Q: The target is acyloxyacyl hydrolase from Limisphaerales: MPALAGPDEPWNLQPTLAGWHASLAINQRGRDMGAGEAFAWWRLPWTWTRPSGWAIEPHLAAGLGWLGGRGETAGTFRLGPAFSVRPPESPFWIELGISPTLLTRHTFGGLNLGINFQFTSYAGMNWDVTRHLGLGYRFEHMSNASLSSHNPGLNSHTFTIYYRF

The starting nanobody is: EVQLVESGGGVVQPGGSLRLSCVASRITDDDLYIAWYRQTPGNQRDWLATIIDEHYIRYADSVKGRFTVSRDNAKNTVYLQMNSLRPEDTALYYCRDIIEDYWGQGTLVTVSS

Folding the sequences together gives this model.
Amino acid sequence: MPALAGPDEPWNLQPTLAGWHASLAINQRGRDMGAGEAFAWWRLPWTWTRPSGWAIEPHLAAGLGWLGGRGETAGTFRLGPAFSVRPPESPFWIELGISPTLLTRHTFGGLNLGINFQFTSYAGMNWDVTRHLGLGYRFEHMSNASLSSHNPGLNSHTFTIYYRF
Amino acid sequence: EVQLVESGGGVVQPGGSLRLSCVASRITDDDLYIAWYRQTPGNQRDWLATIIDEHYIRYADSVKGRFTVSRDNAKNTVYLQMNSLRPEDTALYYCRDIIEDYWGQGTLVTVSS
């Protein structure tokens, strides 16, 4: 059995972060599309640090919400790896991630996302405003990675409010 | 407003140990985002360690394995335990609240025979 870097303690099932995302589509095909979701992050047992003190921490991120526009709405669920990239001495930190994403529908008026299964990738910045409350922004790209021949994609500005446990 | 007061500095022989304290006078709240730094004359402050919570504790490579950060929330205190001290550890040591960007006054550590 390969030796993985385990946690200093057993897996902690309490989330590290939880909160809300709100998104507005910015690409022409996605005009009038918006989204909202409740989300949580759980810290995974690995941490990578540099001599400078910068650290990368992987998490499992999950979100449940909606995608709507053009008179139609889909439920959304996503689950995937997320990474915090944190400097040693700043309340600002970077997030990166990619989540397999499931939609309950993939058509919205004339917009067709191809299939219900998508991948949402993102990069953003977060600000720990207090010891528990934070705000963030991220750019998101959602597409089906050419699993369907019809893959227009959806790009969004996403804004975050989160609580750190 | 939170004020931070460092203490525990002093003179110690090489190989010795000291424990520094960073005491916060709180306006509110449970957890402090505390980082420790040190400064020698003519140089910028060097980052040593950060504690956010019990799961986020980070150390600079120069002190990893010799220094340990811990917290006692009941006393609003963060500690820096310094072991196996060397003459190059001689410096003025500061704690900093990363969220509010408050610094303490510093406490002097001298490692000398």

Where do they meet?

A: The site combines target strands carrying Arg43, Glu57, Arg86, Asp128 and Arg164 with loops spanning Pro87 to Pro91 and Val129 to His132. All three binder CDRs and part of its framework reach it. Numbering runs sequentially along each chain, without an antibody scheme. Every structure and outcome here is computed, and none is measured.

Q: With the starting design as the reference, what does Tyr56→Lys + Arg58→Ser do?

A: In CDR2, Tyr56 rests against target Glu57 and Arg86, while Arg58 touches Thr49 and Ala55 and forms a salt bridge with Glu57. The pair is predicted to weaken binding sharply. No reliable pose emerges. Losing both the ring and the salt bridge is a plausible cause, but their effects cannot be separated.

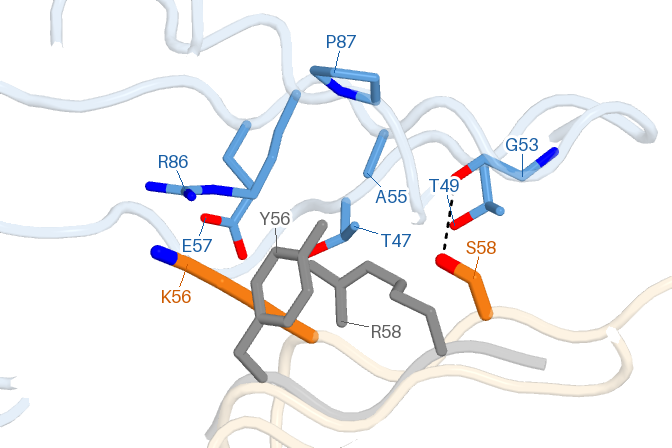
Tyr56→Lys + Arg58→Ser near target Glu57 and Arg86, with old side chains gray, new ones orange and target residues blue. Only one of the repeated predictions is pictured each time, with dashes for its possible hydrogen bonds; the text goes by what most predictions agree on, which may be fewer bonds.

Q: What about Asp30→Ser + Arg58→Lys?

A: Asp30 in CDR1 only grazes target His132, and Arg58 pairs with target Glu57. Predicted binding is much weaker, and the placement is uncertain. Lysine keeps the charge but may lack arginine's reach and hydrogen-bonding geometry, though Ser30 could also contribute.

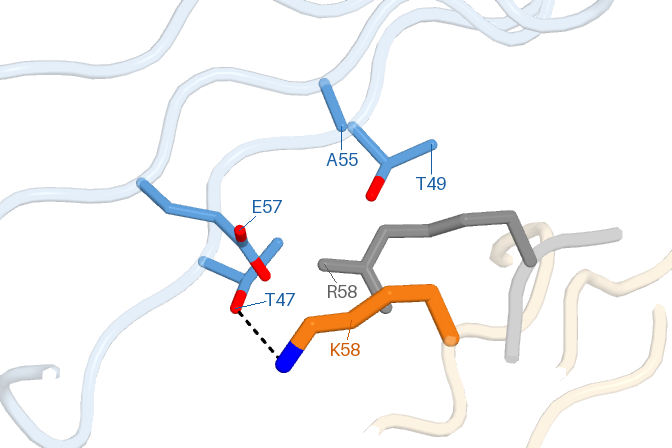
Arg58→Lys beside target Thr49, Ala55 and Glu57.

Q: And Asp31→Arg + His55→Glu?

A: Asp31 in CDR1 makes a backbone hydrogen bond with target Arg131, and His55 in CDR2 leans on target Arg43. This candidate is expected to weaken binding greatly. It has no dependable pose, so repulsion between the new arginine and Arg131 is only a guess, and either substitution could be responsible.

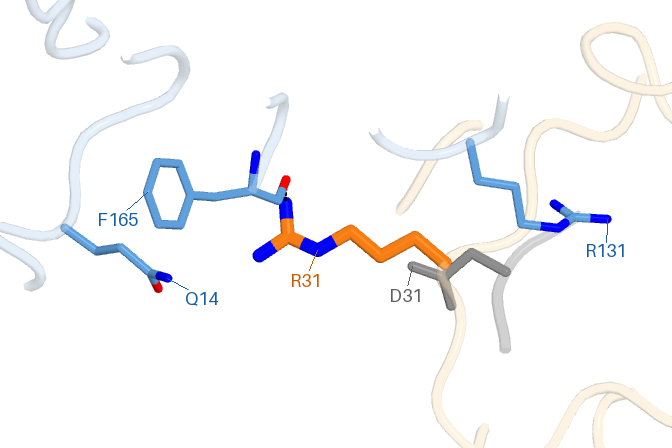
Asp31→Arg with target Gln14, Arg131 and Phe165.

Q: How does Ile52→Asn fare?

A: Ile52 in CDR2 lies against target Arg86. Modelled binding weakens steeply. The new contacts are unresolved, but a small polar amide may be a poor replacement for hydrocarbon against that arginine.

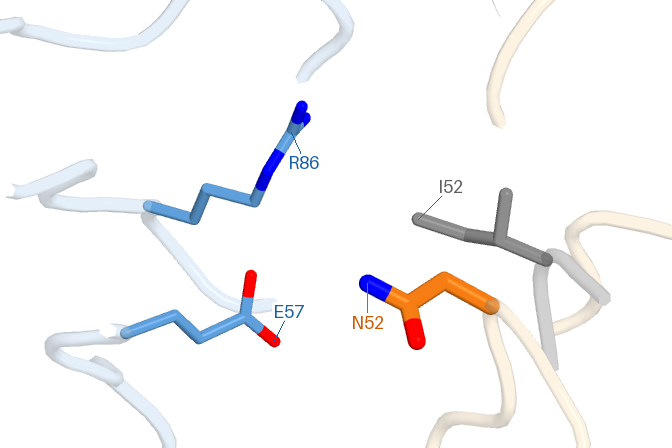
Ile52→Asn near target Glu57 and Arg86.

Q: What happens with Ile99→Arg?

A: Ile99 in CDR3 sits against target Asp128 and Thr130. The prediction is far weaker binding, with no settled pose. Although Asp128 offers an opposite charge, arginine may sacrifice compact packing and come too near target Arg131.

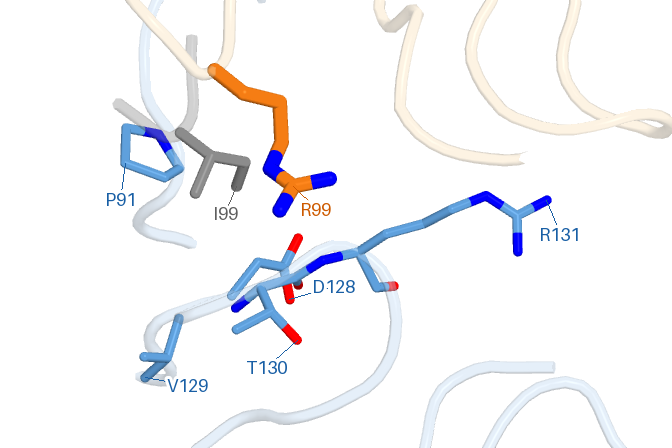
Ile99→Arg beside target Asp128, Thr130 and Arg131.

Q: What does Ile52→Trp do?

A: It replaces the same isoleucine against target Arg86, and is predicted to weaken binding severely. The binder cannot be placed with confidence. The indole may be too bulky, suggesting that hydrophobicity alone is insufficient here.

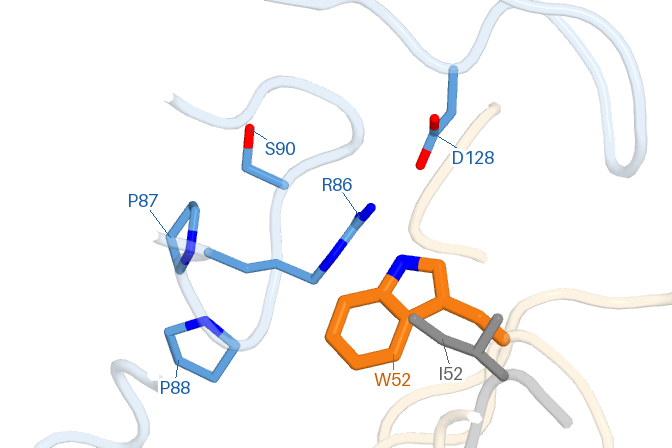
Ile52→Trp with target Arg86, Pro88 and Asp128.

Q: And Tyr33→Leu?

A: Tyr33 in CDR1 hydrogen-bonds to target Arg164. Binding is computed to be much weaker. No trustworthy pose shows why, but leucine lacks both the hydroxyl and the ring that positions it, which probably matters.

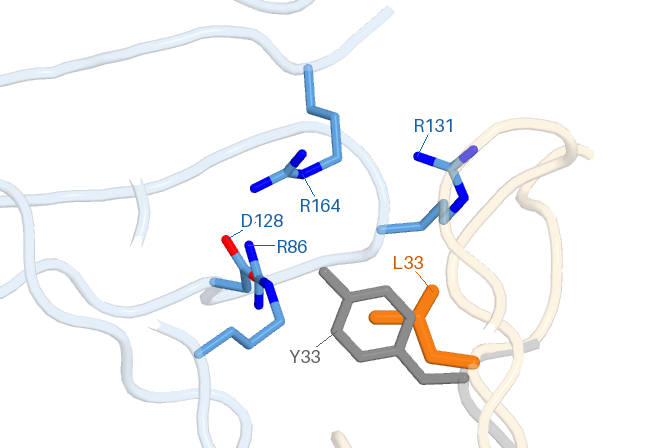
Tyr33→Leu among target Arg86, Asp128, Arg131 and Arg164.

Q: What about Ile98→Val?

A: Ile98 in CDR3 contacts target Glu89, Ser90 and Pro91. The substitution is predicted to strengthen binding, and this candidate becomes the reference. Val98 keeps the Ser90 contact. Binder Tyr33 trades its hydrogen bond to Arg164 for one to the Ser90 backbone, while binder Arg58 comes near the like-charged target Arg43. The smaller side chain may let the binder settle differently against the loop.

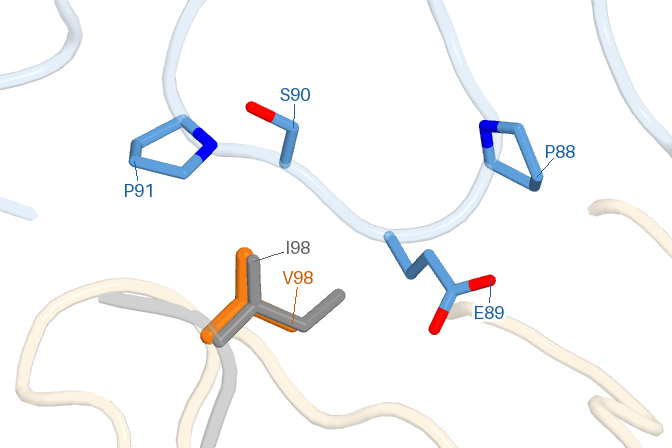
Ile98→Val against the target loop from Pro88 to Pro91.

Q: With Val98 in place, what does Tyr33→Glu do?

A: Tyr33 now hydrogen-bonds to target Arg86 and the Ser90 backbone, and touches Asp128. Glutamate weakens predicted binding greatly and leaves the pose undetermined. It may be too short to keep those bonds, and Asp128 may repel it.

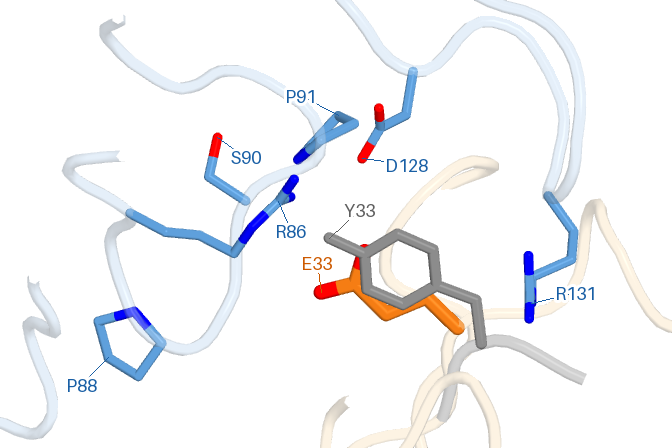
Tyr33→Glu overlaid on the reference pose, near target Arg86, Ser90 and Asp128.

Q: And Tyr33→Glu + Asp101→Asn?

A: Tyr33 has those same partners, while Asp101 in CDR3 has no lasting target contact. Again, binding is expected to be far weaker than the reference, without a reliable pose. Removing a negative charge elsewhere apparently cannot make up for losing the tyrosine.

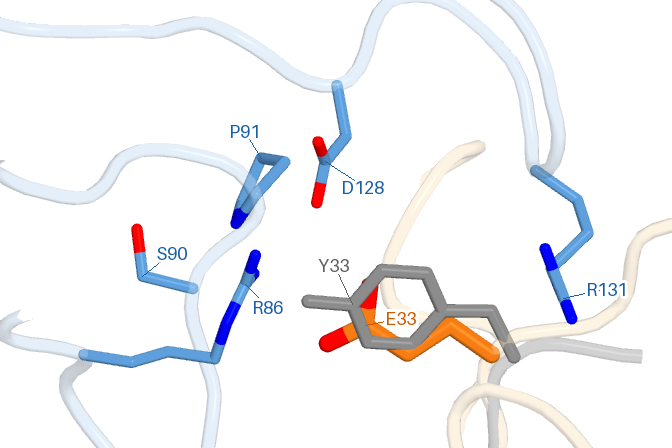
Tyr33→Glu from this pair, overlaid on the reference pose beside target Arg86, Asp128 and Arg131.

Q: How does Ile52→Arg fare?

A: In the reference, Ile52 touches target Arg86 and makes a backbone hydrogen bond with Arg131. A large weakening of binding is predicted. Arg52 lies close to Arg86, and binder Tyr56 loses its contact with target Glu57, although binder Arg58 is no longer near Arg43. Charge repulsion and disturbed packing may both contribute.

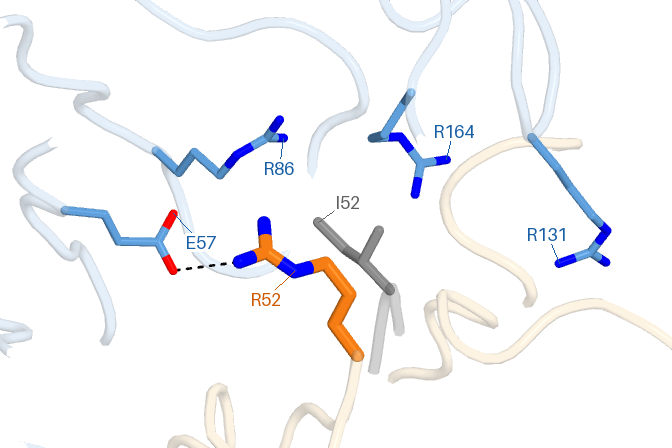
Ile52→Arg among target Glu57, Arg86, Arg131 and Arg164.

Q: What happens with Tyr33→Trp?

A: The tyrosine bonds to target Arg86 and Ser90 and rests on Asp128. Tryptophan is predicted to weaken binding, though less than glutamate does. It only brushes Arg86, Asp128 and Arg131, and binder Ile99 loses its Asp128 contact. An aromatic ring seems to preserve some of the fit, without replacing tyrosine's hydrogen bonds.

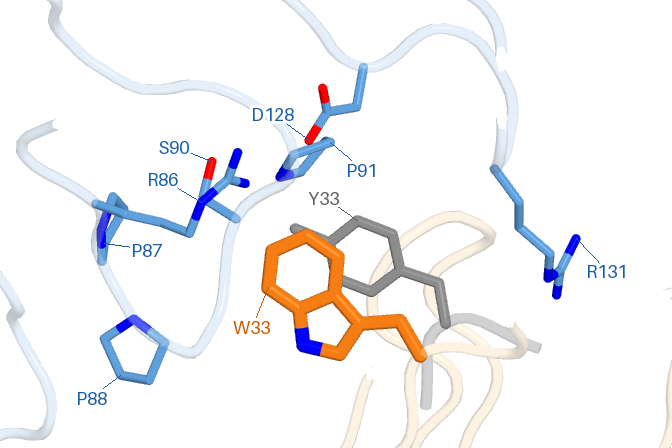
Tyr33→Trp near target Arg86, Ser90, Asp128 and Arg131.

Q: What about Ile52→Arg + Tyr56→Phe?

A: Ile52 contacts target Arg86 and Arg131, and Tyr56 lies against target Glu57 and Arg86. Together, the substitutions are predicted to strengthen binding, and both enter the reference.

Arg52 keeps the backbone bond to Arg131 and packs against Arg131 and Arg164, despite the nearby positive charges of Arg86 and Arg164. Phe56 contacts Arg86 and Pro88, and binder Thr50 also settles against Pro88. Binder Tyr33 loses its Ser90 bond, and binder Arg58 is no longer close to Arg43. Since Arg52 alone fares badly, removing the hydroxyl at position 56 may allow a shift that accommodates it. No candidate shows what Phe56 does by itself.

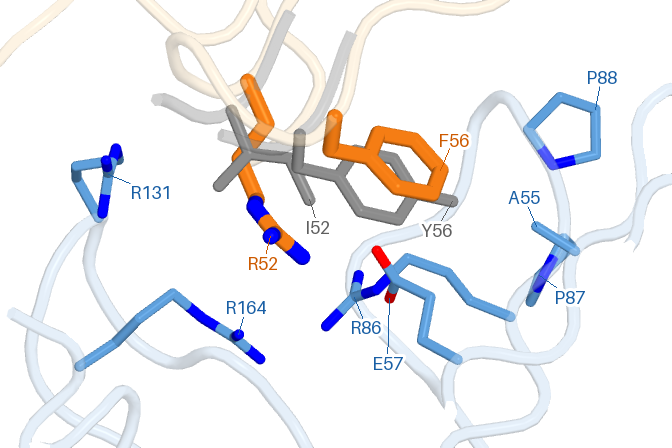
Ile52→Arg + Tyr56→Phe with target Arg86, Pro88, Arg131 and Arg164.

Q: What does Asp31→Asn do?

A: Asp31 now makes only glancing contact with target Arg131. Predicted binding is essentially unchanged, so the reference keeps aspartate. Asn31 skims target Arg131 and Phe165, suggesting that the negative charge contributes little here.

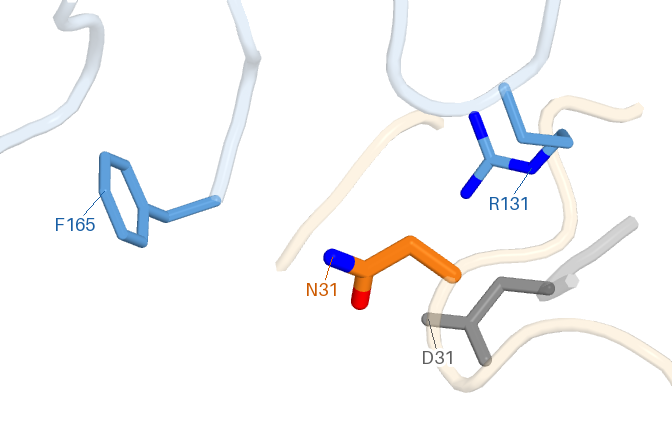
Asp31→Asn beside target Arg131 and Phe165.

Q: And Phe56→Lys?

A: Phe56 rests on target Arg86 and Pro88. Lysine is expected to weaken binding substantially. It sits near target Arg43 and Arg164, while binder Tyr33 loses its Arg86 bond and binder His55 leaves Arg43. Binder Arg52 gains a salt bridge with target Asp128, but lost ring packing and added repulsion probably outweigh it.

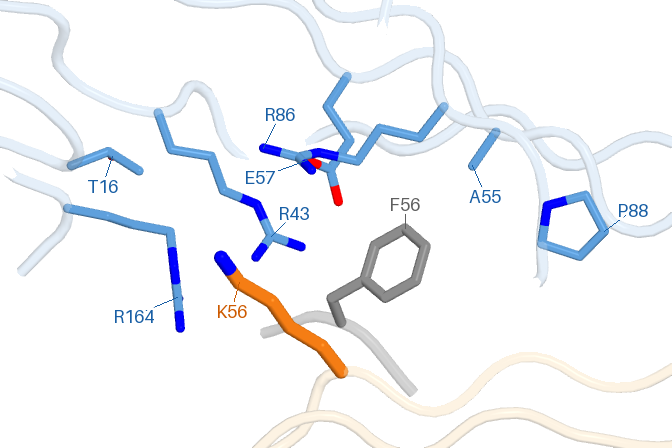
Phe56→Lys among target Arg43, Arg86, Pro88 and Arg164.

Q: How does Glu100→Asn fare?

A: Glu100 in CDR3 has no consistent contact with the target. Modelled binding strengthens, making this candidate the reference. Asn100 has no stable partner either, and the only contact change brings binder framework Arg71 near the like-charged target Arg131. The contacts do not explain the gain.

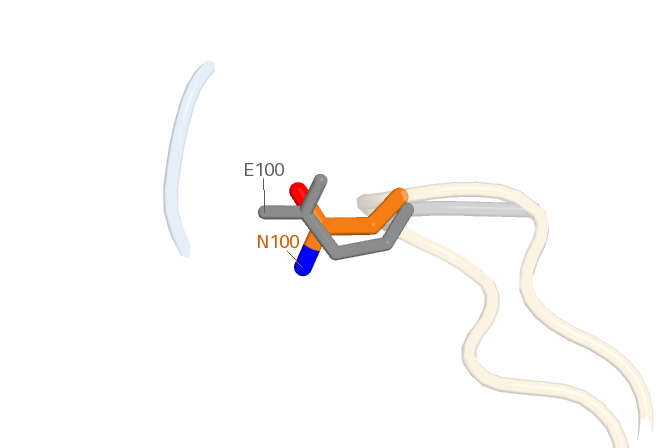
Glu100→Asn, with no target residue close enough to be drawn.

Q: Which design comes out best overall?

A: The one carrying Ile52→Arg + Tyr56→Phe + Ile98→Val + Glu100→Asn. It is predicted to bind far more strongly than the starting design, with moderate confidence in its modelled interface.

Its sequence is: EVQLVESGGGVVQPGGSLRLSCVASRITDDDLYIAWYRQTPGNQRDWLATIRDEHFIRYADSVKGRFTVSRDNAKNTVYLQMNSLRPEDTALYYCRDVINDYWGQGTLVTVSS

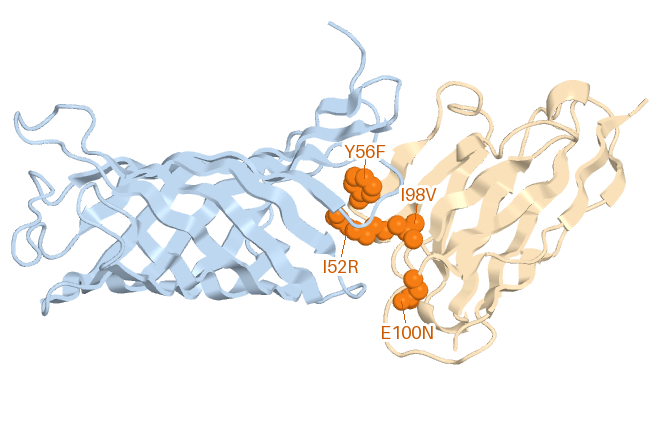
The whole final complex, with the target pale blue, the binder pale orange and the substituted side chains as orange spheres.

Q: What does this target want from a binder?

A: The predictions favor tyrosine at binder position 33, which in the final model hydrogen-bonds to target Arg86 and, once again, the Ser90 backbone. They favor an aromatic ring at 56 against Arg86, and at 52 either isoleucine or, when paired with Phe56, arginine. In CDR3 they prefer a compact valine at 98, isoleucine over arginine at 99 and, for unclear reasons, asparagine over glutamate at 100. Binder Arg58, bridging to target Glu57, looks worth keeping, although it is never changed alone.

Other modelled contacts go untested: binder Tyr37, Trp47, Thr50 and Arg96 hold the target loop at Pro88 and Glu89, and binder Asp53 pairs with target Arg131.

The predictions disfavor leucine, glutamate or tryptophan at 33, asparagine or tryptophan at 52, and lysine at 56. Despite the site's many arginines, charge alone is a poor guide, and the fit of neighboring side chains appears to matter at least as much.